# Fitting a nanobody to an AsnC/Lrp ligand-binding domain

The surface this nanobody covers is a largely hydrophobic patch where a helix lies beside strands and loops. It belongs to a gammaproteobacterial protein containing the ligand-binding domain of the AsnC/Lrp transcription regulators. Every structure and binding outcome here is computed, and nothing has been measured.

Target: MALLDGTKLNCGVTVFVSIRTNQHTAAWLKKFASVVTDFPEVVEFYRMSGETDYLLRVVVPDIAAYDNFYQRLIEAVDLSDVSSSFAMEQIKYTTSLPLNYA

Starting nanobody: QVQLVESGGGLVQPGGSLRLSCAASGFTFSDYDMNWYRQVPGQGLEWVTSILTLGPTFYADSVKGRFTVSRDNPKSTVSLQMNSLKPEDTGVYYCMAMRYTRNAESHWGQGTQVTVSS

Backbone model:
Amino acid sequence: MALLDGTKLNCGVTVFVSIRTNQHTAAWLKKFASVVTDFPEVVEFYRMSGETDYLLRVVVPDIAAYDNFYQRLIEAVDLSDVSSSFAMEQIKYTTSLPLNYA
Amino acid sequence: QVQLVESGGGLVQPGGSLRLSCAASGFTFSDYDMNWYRQVPGQGLEWVTSILTLGPTFYADSVKGRFTVSRDNPKSTVSLQMNSLKPEDTGVYYCMAMRYTRNAESHWGQGTQVTVSS
């Protein structure tokens, strides 16, 4: 499949979801990671250093779809804090890695 | 007490215009994303438009180009300008405030009737 331009397929909404949890057991983390990776809306999932524990990049077609995803997320996992930051403009995007550092 | 009160609905001919307003009280309005939904006869609840806390707007494809959402944080109001109205736009329009916390805080108004008929 050729590289798809998300802006041409569907004027979708990208949301960066910052997650904090006070649950730090290995069992909880394994369940959490499994649950989050099963959401098709989650296209990137990072464990972070600092005050945020995890960062998700979520892609949905509209705000109502995000509201639906959000409800499913908070019902599936017990989270201390969640913050949603809506991406308004994609200023740069590339799949090319910077080879000059190799 | 949290309250959202919609107004401005009514009967209008196809091609006409209406302006809906939603007055909010009992919460910090500027912290909430504001939304319009509609209940169309014979269909479920349909999302129409959203305006985020800092001003960015989103529209359903069915209303894009015809509807304009705006907010006035000092007055704690959100408005929906509806132009080029069609019979398919008939329904009860609801204002909804949403803040994405761990509890998914949302508040709904009582709705205002919009009827588009010749």

The target's helix presents Ile63, Tyr66, Asp67, Tyr70 and Ile74 to the nanobody's CDR loops, with Val13, Phe86 and Met88 alongside. Residues are numbered sequentially, without an antibody numbering scheme. Each variant mutates the current lead, initially the starting nanobody.

1. How is Phe58→Met + Met96→Tyr expected to compare with the current lead? Phe58, in CDR2, rests on the target's Val13, Ile63 and Met88, while Met96, in CDR3, grazes its Asp67. Predicted binding is comparable, so the lead stays. Met58 trades Val13 for Phe86 and Tyr96 hydrogen-bonds to Asp67, but the nanobody's Trp47 and Ser50 lose touch with the target's Ala64 and Ile63, respectively. Gains and losses may cancel.

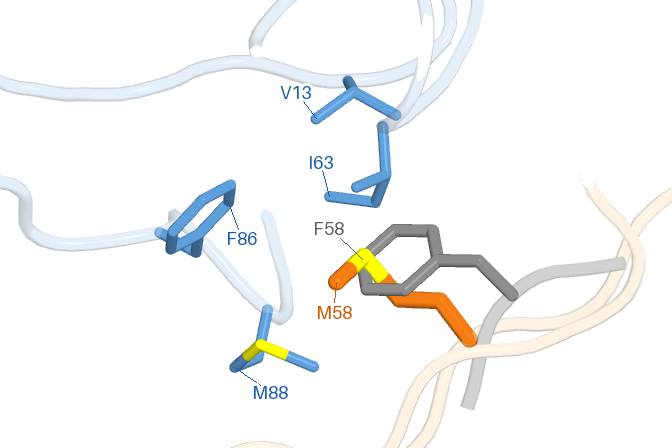
Phe58→Met near Val13, Ile63, Phe86 and Met88, with the old side chain gray, the new one orange and target residues blue. Dashes in these pictures mark polar contacts in a single prediction; some don't hold up in repeat predictions, and the text doesn't count them.

2. Is the Tyr100→Asp variant a poorer binder? Tyr100, in CDR3, lies against the target's Tyr66, Asp67, Tyr70 and Phe86, and hydrogen-bonds to Asp67, with a backbone hydrogen bond to Tyr70. Yes, it is predicted to be far poorer, and no reliable complex emerges. Aspartate probably leaves this aromatic niche underfilled while putting negative charge near Asp67.

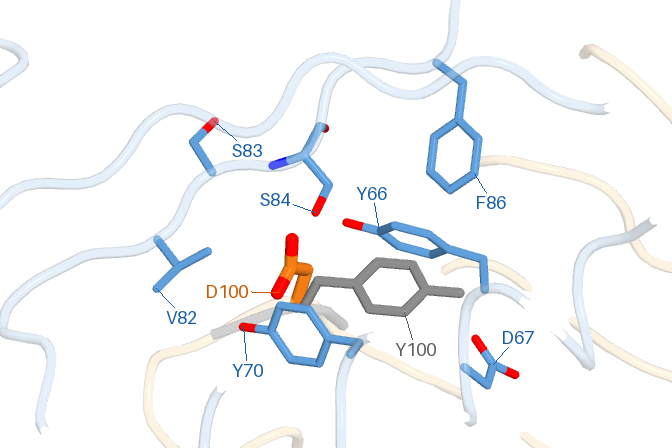
Tyr100→Asp overlaid on the lead's pose, near target Tyr66, Asp67, Tyr70 and Phe86.

3. Is the effect of Tyr100→Val, at that same aromatic niche, positive, negative or null? The predicted effect on affinity is strongly negative, and the nanobody's placement becomes uncertain. Valine is hydrophobic, but its short, branched side chain may not reach far enough.

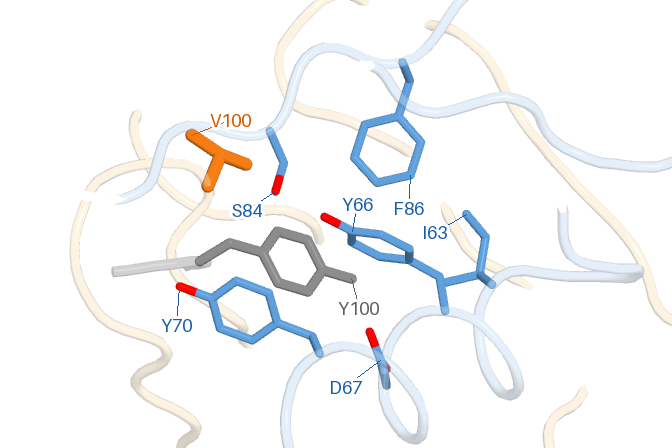
Tyr100→Val overlaid on the lead's pose, near target Tyr66, Asp67, Tyr70 and Phe86.

4. Does the Asp33→Pro variant bind less well? Asp33, in CDR1, only brushes the target's Phe86. Yes, much less well in the prediction, with no dependable binding position. So slight a contact doesn't explain this, but proline restricts the backbone and could distort the nanobody locally.

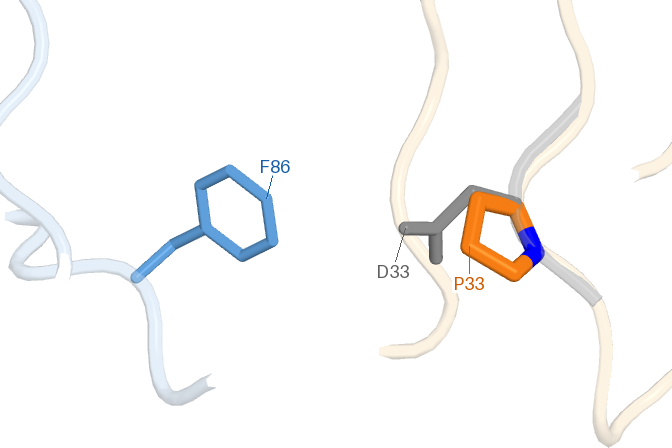
Asp33→Pro overlaid on the lead's pose, near target Phe86.

5. What should we expect of Phe58→Tyr + Tyr100→Arg? Phe58 covers the target's Val13, Ile63 and Met88, and Tyr100 sits among its aromatic rings. Binding is predicted to be badly impaired, and the modelled complex is unreliable. A hydroxyl and a charge both enter largely nonpolar surroundings, and either could be responsible.

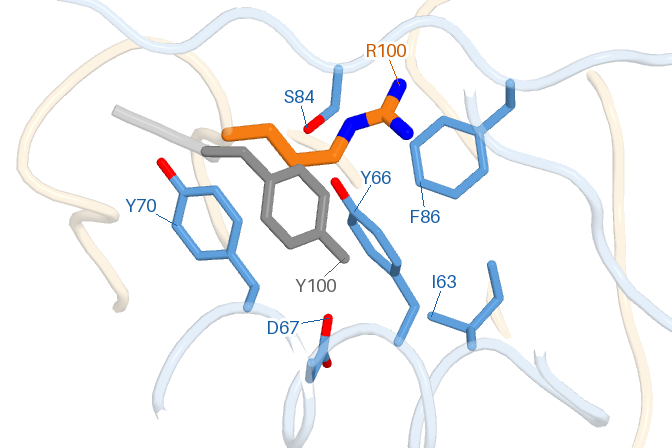
Tyr100→Arg overlaid on the lead's pose, near target Tyr66, Asp67, Tyr70 and Phe86.

6. Does Leu52→Ser + Arg102→Lys make a poorer binder? Leu52, in CDR2, touches the target's Phe86, and Arg102, in CDR3, its Ser80. Yes, a far poorer one by prediction, with no trustworthy arrangement. Lysine keeps the charge, whereas serine removes hydrophobic cover from Phe86. That makes serine the likelier cause, though it isn't tested alone.

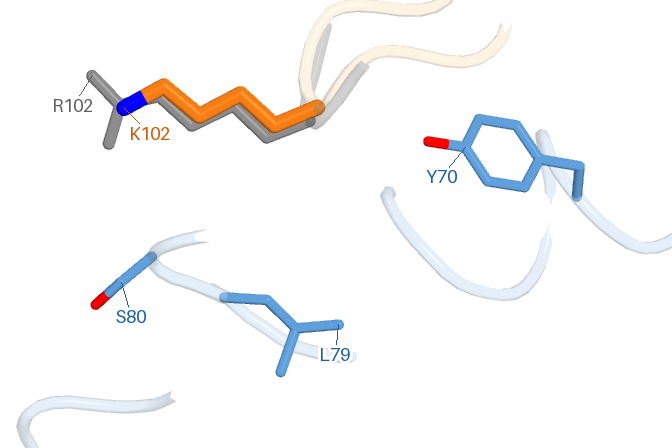
Arg102→Lys near target Tyr70, Leu79 and Ser80.

7. Does Asp33→Leu + Arg102→Phe help, hurt or change nothing? Asp33 skims the target's Phe86, and Arg102 meets its Ser80. It hurts predicted affinity severely, leaving the docking uncertain. Both mutations replace a charge with a hydrophobic group, but the contacts don't reveal which causes trouble.

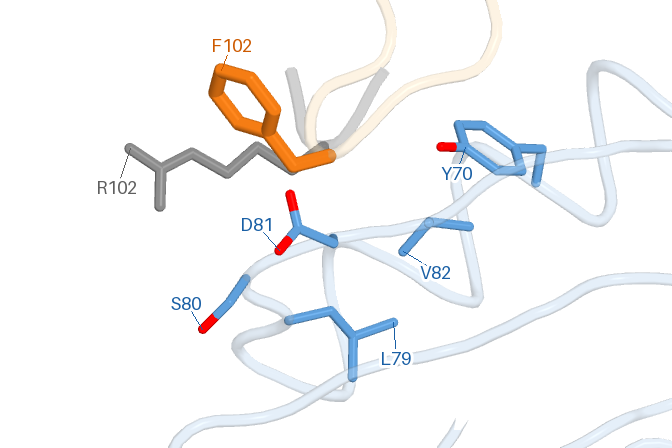
Arg102→Phe near target Tyr70, Leu79, Ser80 and Val82.

8. Does the Thr101→Trp variant bind less well than the current lead? Thr101, in CDR3, makes a backbone hydrogen bond to the target's Tyr70. Yes, it is expected to bind far less well, and no convincing complex forms in the model. A bulky indole may keep the loop from lying close enough for that bond.

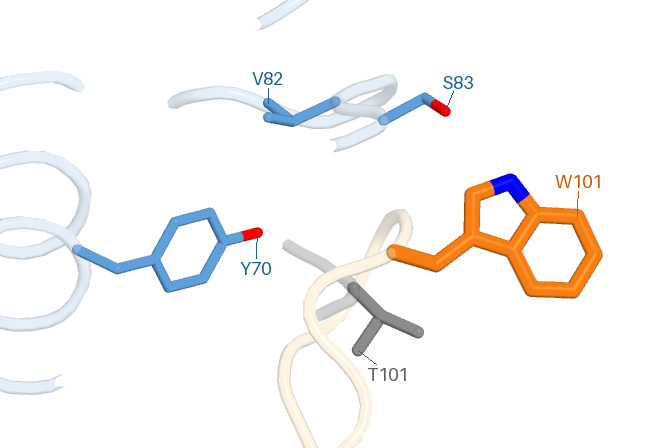
Thr101→Trp near target Tyr70, Val82 and Ser83.

9. What is the outlook for Pro56→Ile + Arg102→Phe? Pro56, in CDR2, leans on the target's Met88, and Arg102 on its Ser80. Predicted binding is greatly impaired, with no well-defined placement. Both variants carrying Phe102 fare badly, hinting that the ring fits poorly, but each includes another mutation.

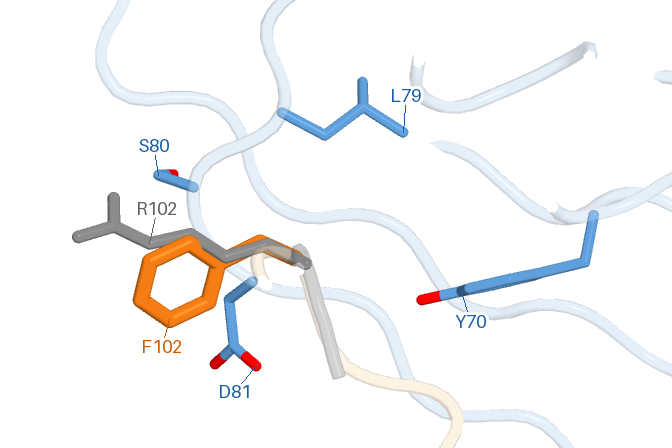
Arg102→Phe near target Tyr70, Leu79, Ser80 and Asp81.

10. Is the Arg102→Val + Ala104→Met variant a poorer binder? Arg102 touches the target's Ser80, while Ala104, also in CDR3, sits against its Tyr70 and Ile74. No, it is predicted to be better, and it becomes the current lead. Val102 keeps Ser80 and adds the target's Leu79, while Met104 stretches along the helix over Asp67, Tyr70 and Gln71, giving up Ile74. A compact hydrophobic residue and a long, flexible one plausibly fit this edge more snugly, although their contributions can't be separated.

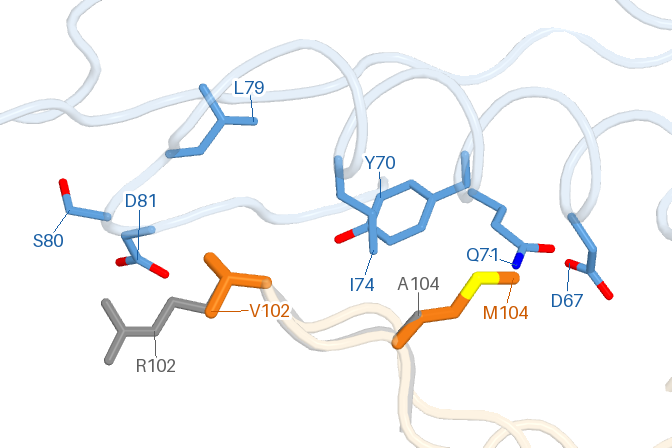
Arg102→Val + Ala104→Met near target Asp67, Tyr70, Gln71, Ile74, Leu79 and Ser80.

11. Is the effect of Leu52→Phe on affinity positive, negative or null? Leu52 rests against the target's Phe86. The computed effect is negative. Phe52 keeps that contact and also reaches the target's Ile63, so the contacts alone don't explain the decline. The new ring may crowd the nanobody's Phe58, which touches the same residues.

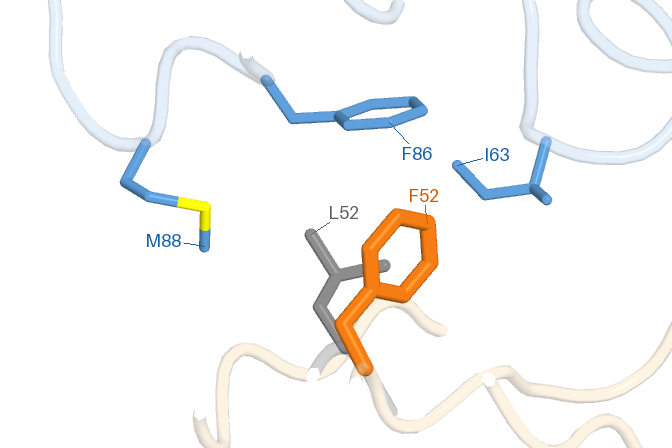
Leu52→Phe near target Ile63, Phe86 and Met88.

12. Does the Phe58→Leu variant bind less well? In the current lead, Phe58 spans the target's Val13, Ile63, Phe86 and Met88. No, it is predicted to bind about as well, and the lead is unchanged. Leu58 retains all but Phe86, while the nanobody's Trp47 and Ser50 again let go of Ala64 and Ile63. Hydrophobic bulk seems sufficient here, even without a ring.

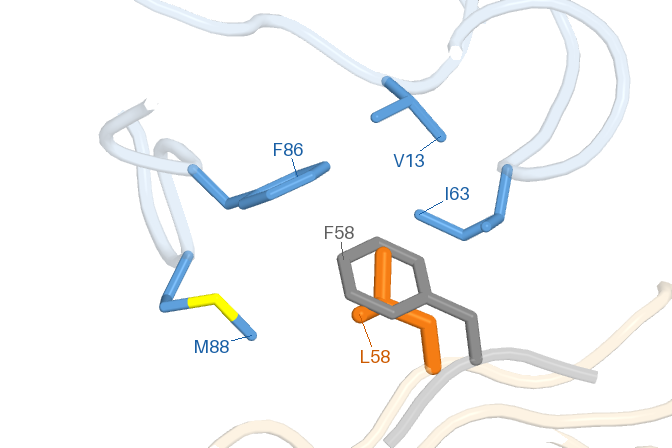
Phe58→Leu near target Val13, Ile63, Phe86 and Met88.

13. How is Asn103→Pro likely to fare? Asn103, in CDR3, makes only glancing contact with the target's Ile74. Predicted binding improves, and this variant takes over as the current lead. Pro103 is just as peripheral, but neighboring Val102 now meets the target's Ile74 and leaves Ser80. Proline may hold the loop in a shape that turns valine toward more hydrophobic surface.

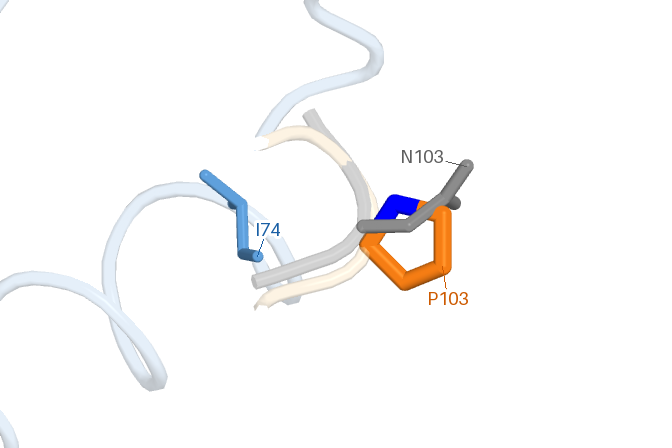
Asn103→Pro near target Ile74.

14. Is the Tyr100→Phe variant a poorer binder? Tyr100 still nestles among the target's Tyr66, Tyr70 and Phe86 and hydrogen-bonds to its Asp67. Yes, the prediction is poorer. Phe100 preserves the packing and the backbone bond to Tyr70 but loses the bond to Asp67. The likely cost is keeping a full ring beside that carboxylate with no hydroxyl to pair with it.

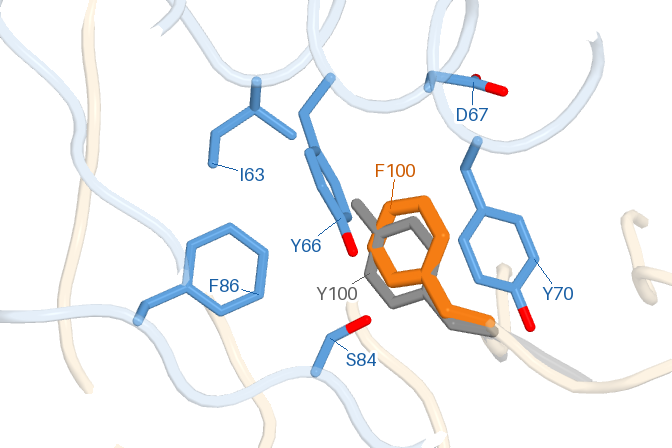
Tyr100→Phe near target Tyr66, Asp67, Tyr70 and Phe86.

15. Which way, if any, does Ser50→Asp + Tyr100→Ser move affinity? Ser50, in CDR2, touches the target's Ile63, and Tyr100 fills the niche beside its Tyr66 and Tyr70. Predicted affinity falls sharply, and the complex cannot be modelled reliably. A charge against isoleucine and a mostly emptied niche could each contribute.

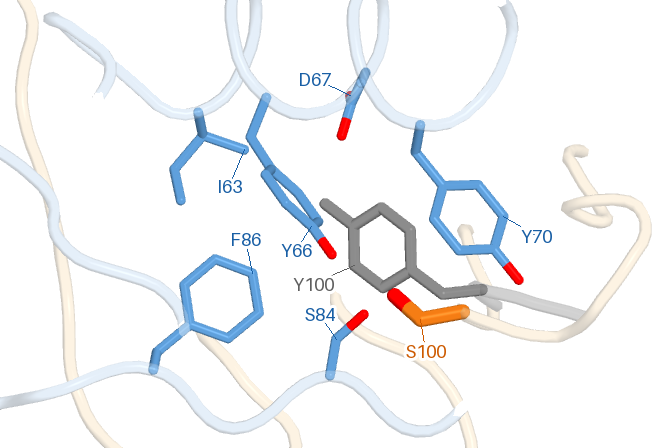
Tyr100→Ser overlaid on the lead's pose, near target Tyr66, Asp67, Tyr70 and Phe86.

16. Does the Pro56→Glu variant bind less well? Pro56 lies against the target's Met88. No, just as well by prediction, so the lead stands. Glu56 keeps that contact, perhaps through its methylene groups while the charge faces solvent.

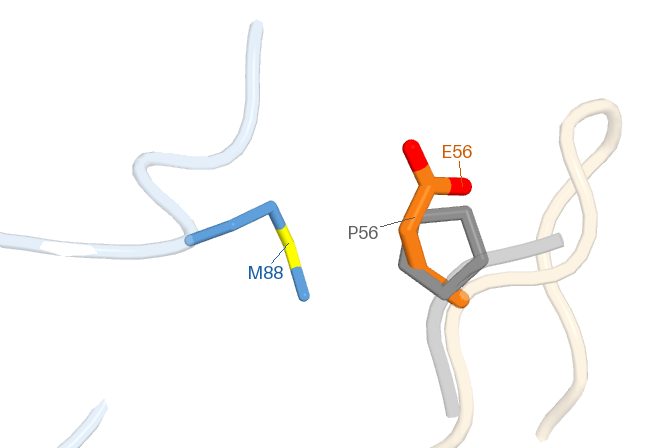
Pro56→Glu near target Met88.

17. What is expected of Tyr100→Leu? Tyr100 contacts the target's Tyr66, Asp67, Tyr70 and Phe86. Binding is predicted to be comparable, and the lead keeps its tyrosine. Leu100 holds on to Tyr66 and Tyr70, including the backbone bond, but leaves Asp67 and Phe86. The Asp67 bond is therefore dispensable in this model. Leucine may reach deeper than valine without pressing a nonpolar group against the carboxylate as phenylalanine does.

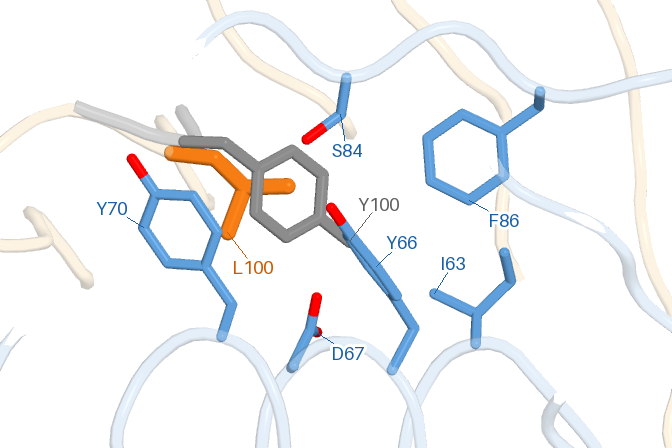
Tyr100→Leu near target Tyr66, Asp67, Tyr70 and Phe86.

18. Is the Leu52→Phe + Phe58→Leu variant a poorer binder? Leu52 touches the target's Phe86, and Phe58 its Val13, Ile63, Phe86 and Met88. No, it is predicted to be better, and it becomes the current lead. Phe52 covers Ile63, Phe86 and Met88, while Leu58 keeps Val13, Ile63 and Met88. Elsewhere, Tyr100 gains the target's Ser84, and Trp47 and Ser50 lose Ala64 and Ile63. Neither mutation helps alone, which suggests that the smaller leucine makes room for the ring, though those single tests precede Pro103.

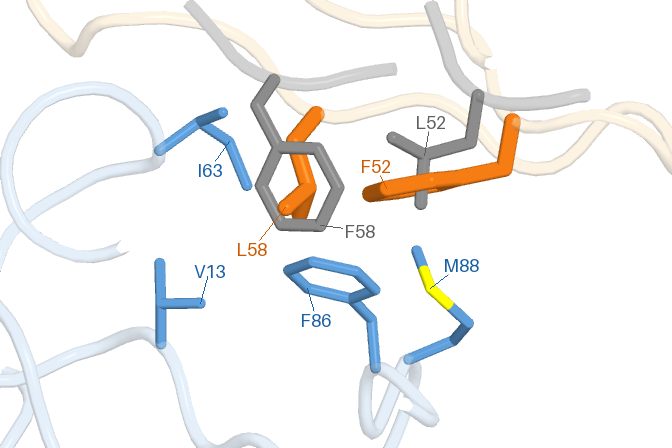
Leu52→Phe + Phe58→Leu near target Val13, Ile63, Phe86 and Met88.

19. In this background, is the effect of Tyr100→Phe positive, negative or null? Tyr100 now touches the target's Ser84 as well as Tyr66, Asp67, Tyr70 and Phe86. The predicted effect is negative, and the lead is retained. Phe100 loses Ser84 and the hydrogen bond to Asp67. The nanobody's Met98 shifts from Asp67 to Ile63, Met104 picks up Asp67, and Phe52 slips off Ile63. Again, a ring without its hydroxyl seems ill suited to the carboxylate.

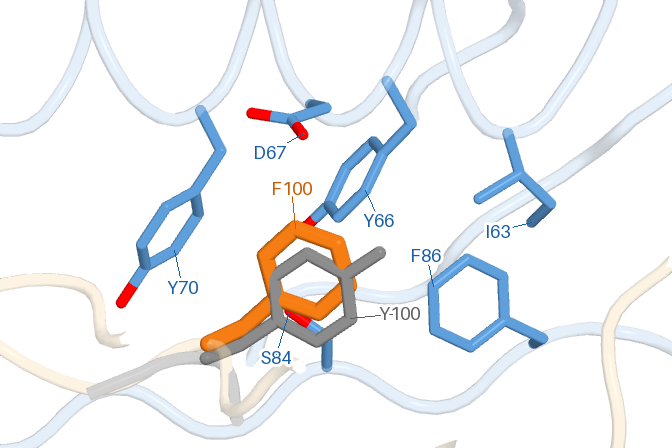
Tyr100→Phe near target Tyr66, Asp67, Tyr70, Ser84 and Phe86.

The best design overall is variant 18, which carries Leu52→Phe + Phe58→Leu + Arg102→Val + Asn103→Pro + Ala104→Met. It is predicted to bind far better than the starting nanobody, with a confidently modelled interface.

Final nanobody: QVQLVESGGGLVQPGGSLRLSCAASGFTFSDYDMNWYRQVPGQGLEWVTSIFTLGPTLYADSVKGRFTVSRDNPKSTVSLQMNSLKPEDTGVYYCMAMRYTVPMESHWGQGTQVTVSS

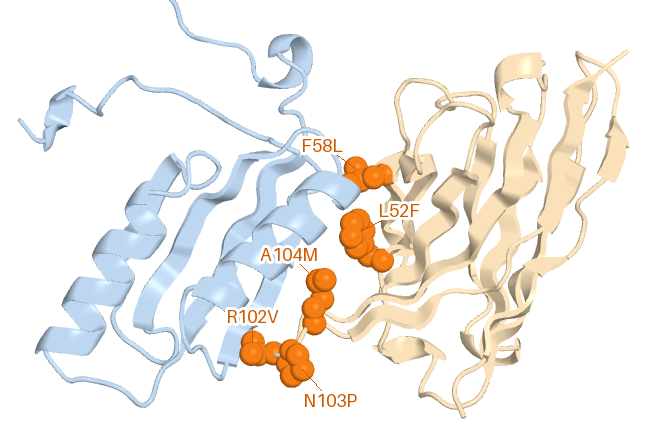
The final complex, with the target pale blue, the nanobody pale orange and side chains that differ from the start shown as orange spheres.

For this target, the predictions favor a CDR3 anchored at position 100, either by tyrosine, which combines packing with a hydrogen bond to the target's Asp67, or by leucine, which does comparably where tested. Beside it, Thr101 makes a backbone bond to the target's Tyr70. The preferred loop continues with compact Val102 against the target's Ile74, Leu79 and Val82, Pro103 probably setting the shape, and Met104 along its Tyr70 and Gln71.

In CDR2, the predictions favor Phe52 paired with Leu58 over the target's Val13, Ile63, Phe86 and Met88, while position 56 tolerates proline or glutamate. The framework's Tyr37 and Trp47 complete the interface around the target's Asp62, Ile63 and Ala64. The predictions disfavor aspartate, valine or phenylalanine at 100, tryptophan at 101, proline at 33, and phenylalanine at both 52 and 58. Serine or arginine at 100 and phenylalanine at 102 also look risky, though they appear only alongside other mutations.